Biochemist: What surface does this nanobody cover on its target, a glutamine cyclotransferase from Pseudomonadota?

Structural biologist: A patch of strands and adjoining loops, with several greasy side chains among polar ones. Every structure and binding outcome here is computed, not measured.

Biochemist: The target sequence is MTTDAGTAFDGEHLWQIAEDRINQIRLLDGNIVRSIPAPGHGGDSGLAWAEGFLWVGQHLGKVIQQVDPSDGSVLNTIQSTPS

The starting nanobody is QVQLQESGGGLVQAGGSLRLSCAASGYTSSIILTGWYRQAPGKEREFVAAITRDGYTGYADSVKGRFTISRDNAKNTVYLQMNSLKPEDTAVYYCAAFDSLSLSWKYWGQGTQVTVSS

Predicted starting complex, target first:
């Protein structure tokens, strides 16, 4: 898994896609302080942080999903624009 | 190899300003954050600010509103603009680079002293 494509910084912690999870990482020691389910189940292709939420790309489904960072629930699904 | 070199430290009066620079070279794609830590005598090293490659920033609460981190990608240089300086900002300031493969601040500069007198 490419960690560069699947990371996001929220201003305090790093978030990283790892297999079927998204982990919140403490920068000081690299320890996982929270782990939530990744909505794409290993097919997650990108991660971003905006407006207090995680935004997870799904290459095969051509969608971007808004994820609650507290528990991993999918709050909204947006179709990715072609080309 | 990754190398970091800080500059811009010095002595300044309380209320004053300094700008620190961190010249970076040798970054690989796994270096996802560049940031600043500081360490005062007898204290633990503490986080100050960090910036992503695309410019997203984060700050320690103690410096929010006073310090601004920025980067010039053409020069591979990260800056820390420090305004409204206080004596408690006195410390050695270190530039550091966070490696996503090791999930650690893997690379560090030698540090630059900032002294704020009252």

Numbering runs sequentially along each chain, with no antibody scheme. Is the binder edit pair F98Y/L101N likely to make it stickier?

Structural biologist: No, likely far less sticky. In CDR3, Phe98 rests against target Leu14 and Leu27, while Leu101 has no lasting contact. Both become more polar and the variant cannot be placed reliably, but this pair cannot tell us which edit is responsible.

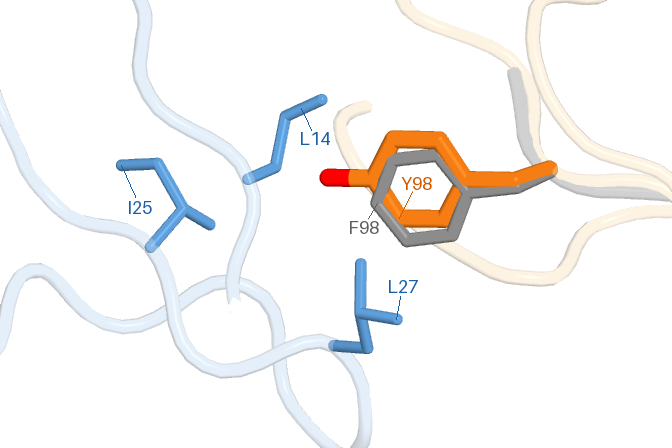
F98Y laid onto the earlier pose near target Leu14, Ile25 and Leu27, with the old side chain gray, the new orange and target residues blue. These views use one predicted model apiece and draw its polar contacts as dashes; the discussion ignores those that don't recur across predictions.

Biochemist: Should I expect L33E to leave binding intact, or change it?

Structural biologist: Expect a large change for the worse. Leu33 in CDR1 bridges target Phe9 and Leu27. Glutamate yields no dependable pose, probably because burying a charge between hydrophobic groups is costly.

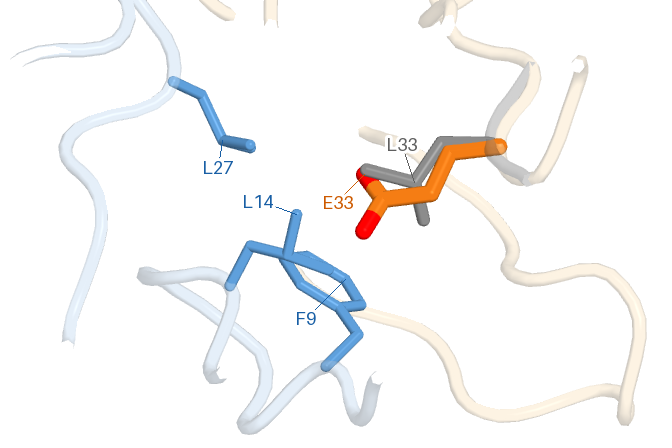
L33E laid onto the earlier pose near target Phe9, Leu14 and Leu27.

Biochemist: Would T52A/Y56L strengthen the grip?

Structural biologist: Yes, the predicted grip strengthens, and both CDR2 edits carry forward. Position 52 still touches target Phe9, and 56 still meets target Phe9, Asp10 and Trp49. Smaller side chains without hydroxyls may suit this aromatic patch, though neither edit can be credited alone.

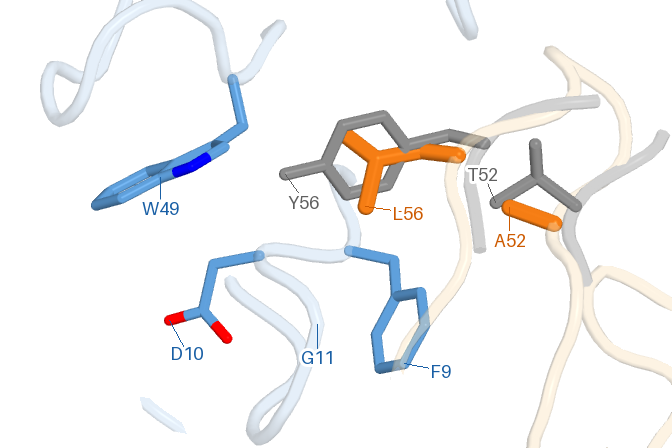
T52A/Y56L with target Phe9, Asp10, Gly11 and Trp49.

Biochemist: Where does W105E land relative to the best design so far?

Structural biologist: Far below it in the predictions. Trp105 in CDR3 covers target Leu27 and hydrogen-bonds to its backbone; glutamate does neither. Binder Leu103 also leaves target Ile25. Framework Tyr37 and Phe47 pick up contacts around target Leu27 and Leu28, apparently without compensating.

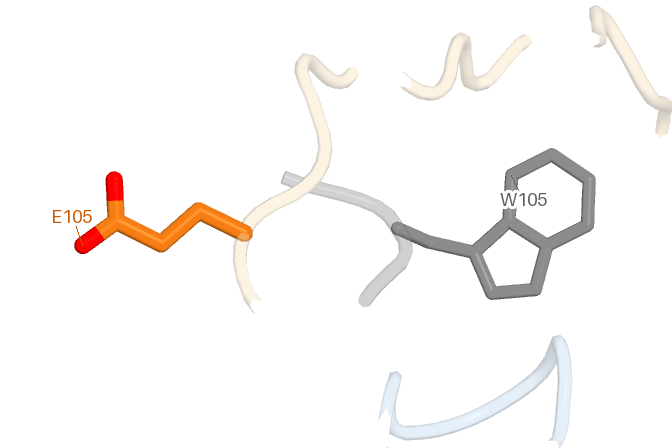
W105E, with the old binder laid onto the new pose and no target residue close enough to draw.

Biochemist: Is L103Y likely to make the binder stickier?

Structural biologist: No, likely much less sticky. This CDR3 position trades its contact with target Ile25 for one with target Gln16 and a hydrogen bond to target Thr7. Binder Phe98 loses target Leu27, although binder Leu33 and Phe47 gain contacts. The larger ring seems to disturb the hydrophobic fit.

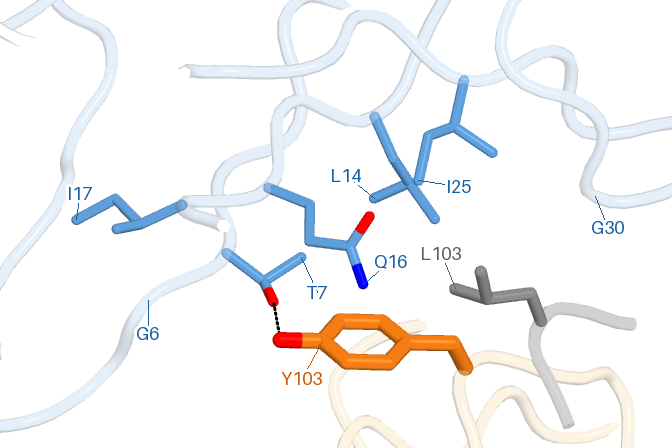
L103Y with target residues including Thr7, Leu14, Gln16 and Ile25.

Biochemist: Should I expect R53K to change binding?

Structural biologist: Expect it to stay about the same, so Arg53 remains. The swap keeps a positive charge in CDR2, and neither side chain touches the target consistently in this comparison.

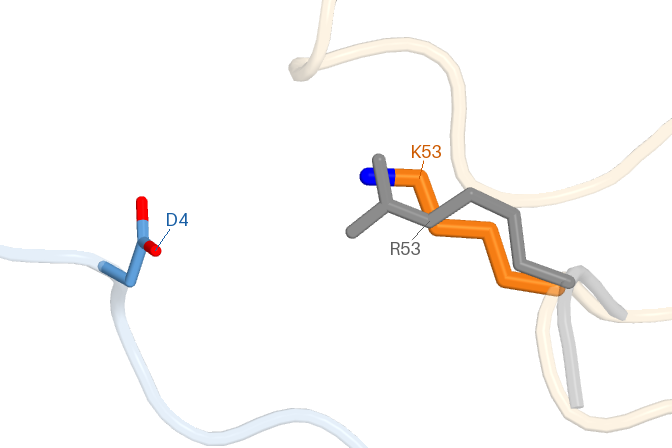
R53K near target Asp4.

Biochemist: Would A50M tighten the hold?

Structural biologist: No, the modelled hold weakens sharply. Ala50 in CDR2 sits against target Phe9, and with methionine the binder's placement becomes uncertain. I infer that there is too little room, even for another hydrophobic residue.

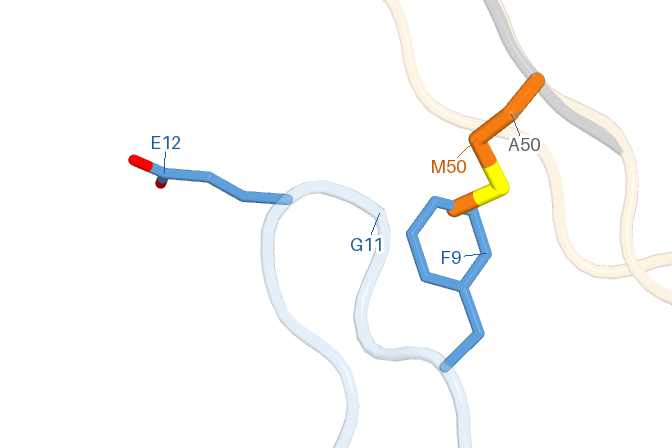
A50M laid onto the earlier pose near target Phe9, Gly11 and Glu12.

Biochemist: Where does I32V land?

Structural biologist: Far above the best design so far in predicted binding, so it carries forward with T52A/Y56L. Ile32 in CDR1 touches target Thr7 and Leu14; valine keeps only Leu14. Removing one carbon may ease crowding, but the contacts alone don't explain so large a gain.

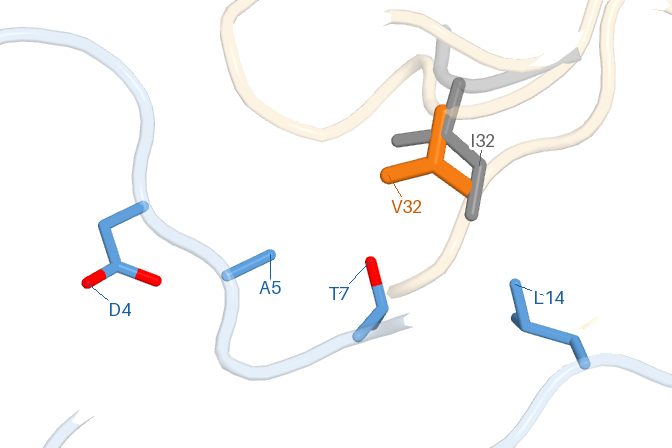
I32V with target Asp4, Ala5, Thr7 and Leu14.

Biochemist: Is S29T/Y59K likely to add stickiness?

Structural biologist: No, binding is likely about unchanged, and neither edit is kept. Position 29 in CDR1 loses its contact with target Thr3, while 59 in CDR2 only grazes target Gly11 as either residue. Both contacts look peripheral.

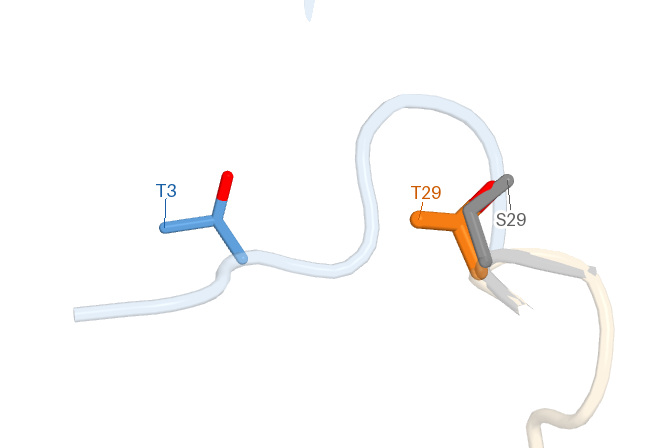
S29T near target Thr3.

Biochemist: Should I expect S29N/G58S to leave binding intact?

Structural biologist: No, expect it to get much worse. Ser29 meets target Thr3, and Gly58 in CDR2 brushes target Phe9 and Gly11. Both positions grow and no reliable complex emerges, so either or both could be responsible.

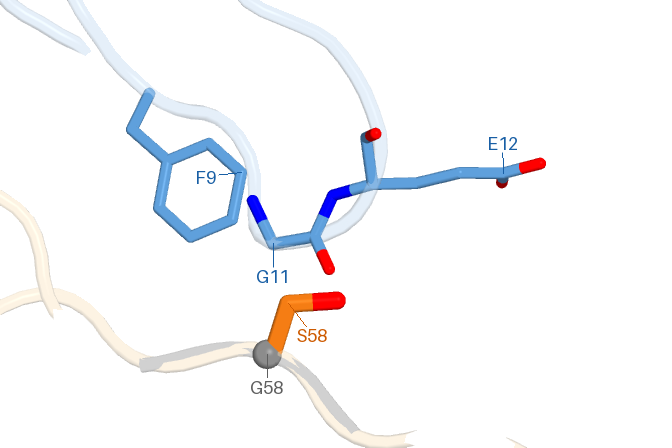
G58S laid onto the earlier pose near target Phe9, Gly11 and Glu12.

Biochemist: Would F98Y alone strengthen the grip?

Structural biologist: No, it weakens the predicted grip. The ring still meets target Leu14 and Leu27, but binder Trp105 loses its hydrogen bond to the backbone of target Leu27. The added hydroxyl may nudge this cluster out of alignment. The drop is milder than with F98Y/L101N, although the parent design differs too.

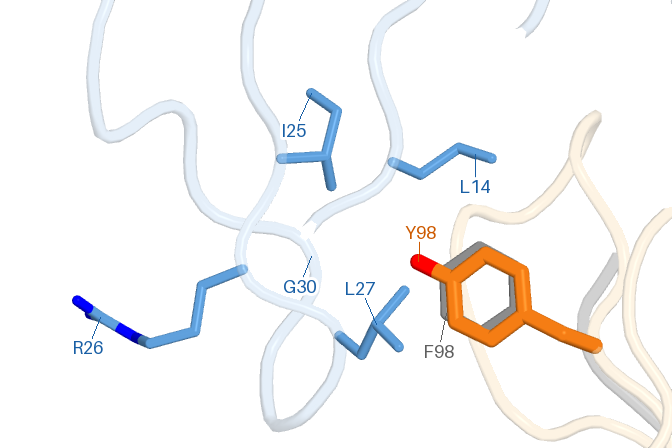
F98Y with target Leu14, Ile25, Arg26, Leu27 and Gly30.

Biochemist: How does S29L compare with the best design so far?

Structural biologist: It is predicted to fall far below it. Serine lies against target Thr3, whereas leucine leaves the pose unresolved. Since threonine is tolerated alongside Y59K without that contact, leucine's bulk or greasiness is the likelier cause.

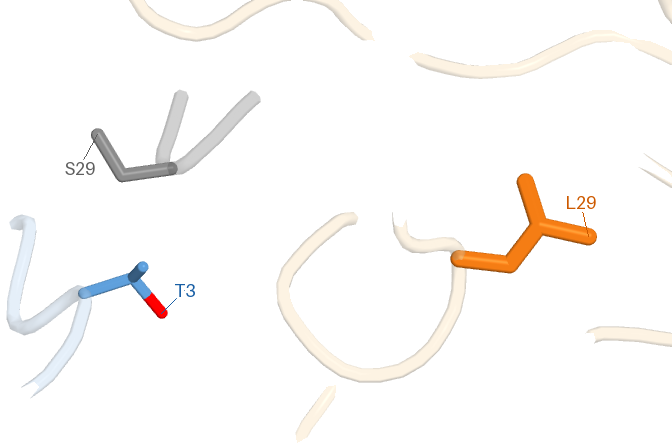
S29L laid onto the earlier pose near target Thr3.

Biochemist: Is T57M likely to make it stickier?

Structural biologist: No, likely much the same, so Thr57 stays. Either residue at this CDR2 position just skims target Phe9 and Gly11, suggesting the side chain points mostly away.

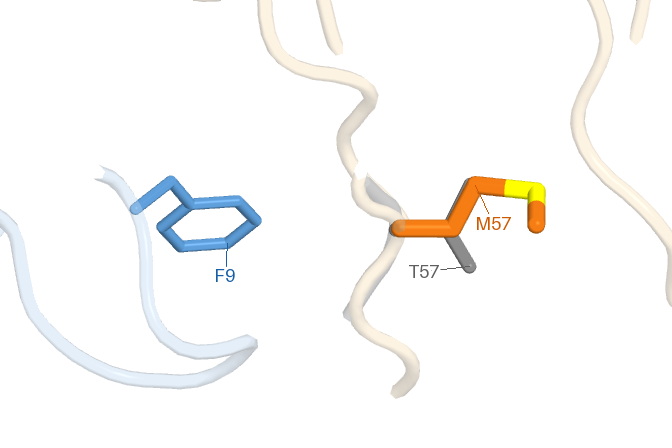
T57M near target Phe9.

Biochemist: What change in binding should I expect from G58N?

Structural biologist: A large predicted loss. Asparagine makes fuller contact than glycine with target Phe9 and Gly11, and hydrogen-bonds to the latter's backbone. Binder Leu56 gains target Gly11 but loses target Trp49, and binder Ala50 leaves target Phe9. The new side chain seems to wedge its neighbours away from the aromatic rings.

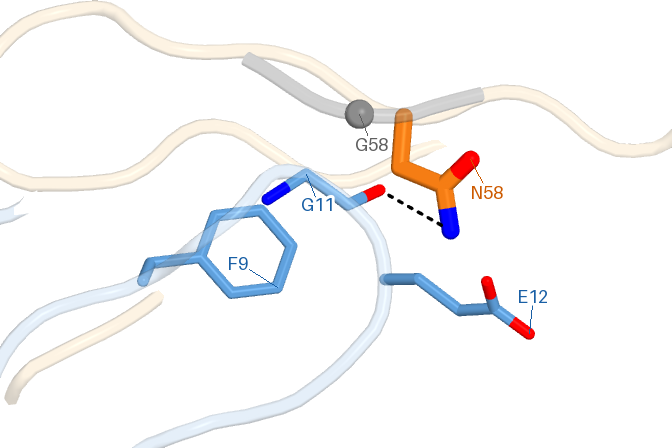
G58N with target Phe9, Gly11 and Glu12.

Biochemist: Would G58S alone improve the hold?

Structural biologist: No, the computed hold is far weaker, with no trustworthy pose. This edit is therefore enough to account for the S29N/G58S result. Glycine may allow a close approach to target Phe9 and Gly11 that even serine obstructs.

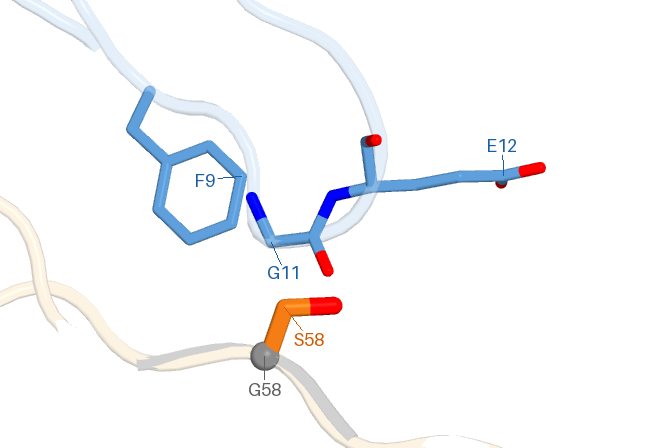
G58S laid onto the earlier pose near target Phe9, Gly11 and Glu12.

Biochemist: Where does L33E/G58P land?

Structural biologist: Far below the best design so far, by prediction, and it cannot be positioned with confidence. Glutamate again replaces the leucine between target Phe9 and Leu27, while proline restricts the backbone near target Gly11. L33E is already damaging alone, so proline's share is unknown.

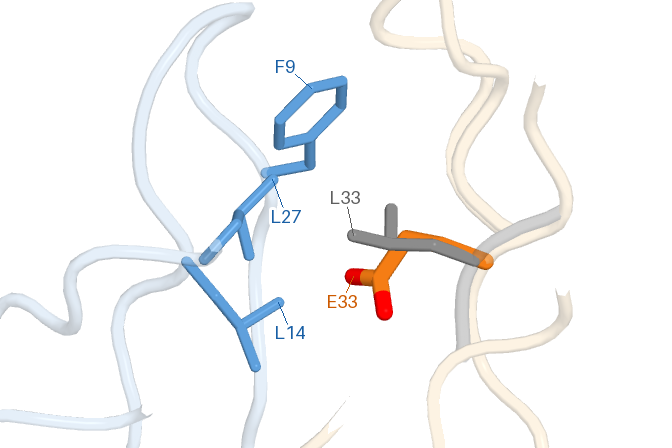
L33E laid onto the earlier pose near target Phe9, Leu14 and Leu27.

Biochemist: Is L103G likely to make the binder stickier?

Structural biologist: No, likely far less sticky. Glycine gives up target Ile25 and merely brushes target Gly30. Binder Leu56 loses target Trp49, while binder Leu33 and Phe47 gain target Leu14 and Leu27 respectively. Those same gains appear with tyrosine, suggesting that the binder shifts without leucine's particular fit.

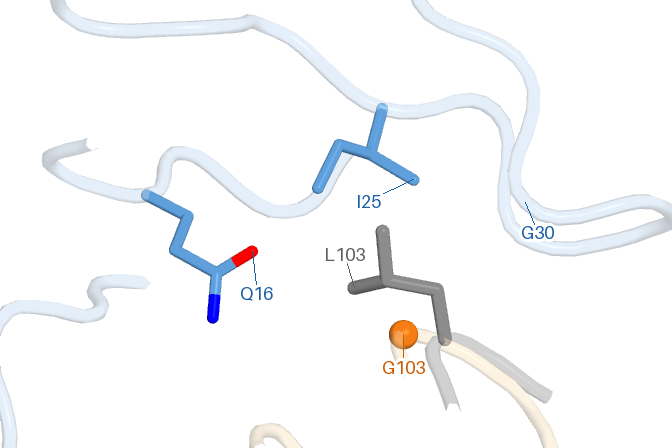
L103G with target Gln16, Ile25 and Gly30.

Biochemist: Which design comes out best overall?

Structural biologist: I32V/T52A/Y56L, which is predicted to bind far better than the start and has a confidently modelled interface. In it, binder Arg53 hydrogen-bonds to target Thr3, and the backbone of binder Ser100 to target Gln16.

Its sequence is QVQLQESGGGLVQAGGSLRLSCAASGYTSSIVLTGWYRQAPGKEREFVAAIARDGLTGYADSVKGRFTISRDNAKNTVYLQMNSLKPEDTAVYYCAAFDSLSLSWKYWGQGTQVTVSS

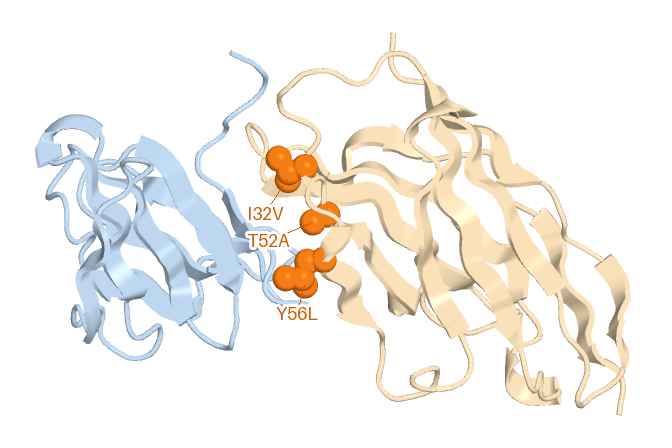
The final complex, target pale blue and binder pale orange, with side chains that differ from the start as orange spheres.

Biochemist: So what does this target want from a binder?

Structural biologist: The predictions favor closely fitted hydrophobic side chains. Around target Phe9, they favor binder Ala50, the Ala52 and Leu56 pair, which extends to target Trp49, and the bare backbone of Gly58. Binder Leu33 links target Phe9 to Leu27, Val32 meets target Leu14, and Phe98 spans both target leucines. Binder Leu103 suits target Ile25, and Trp105 offers target Leu27 both a ring and a hydrogen bond to its backbone.

Binder positions 53, 57 and 59 appear tolerant of the swaps tried. The predictions argue against negative charge at 33 or 105, a hydroxyl at 98, extra bulk at 50 or 58, leucine at 29, and a much larger or smaller residue at 103. A new hydrogen bond does not appear to repay the loss of hydrophobic fit.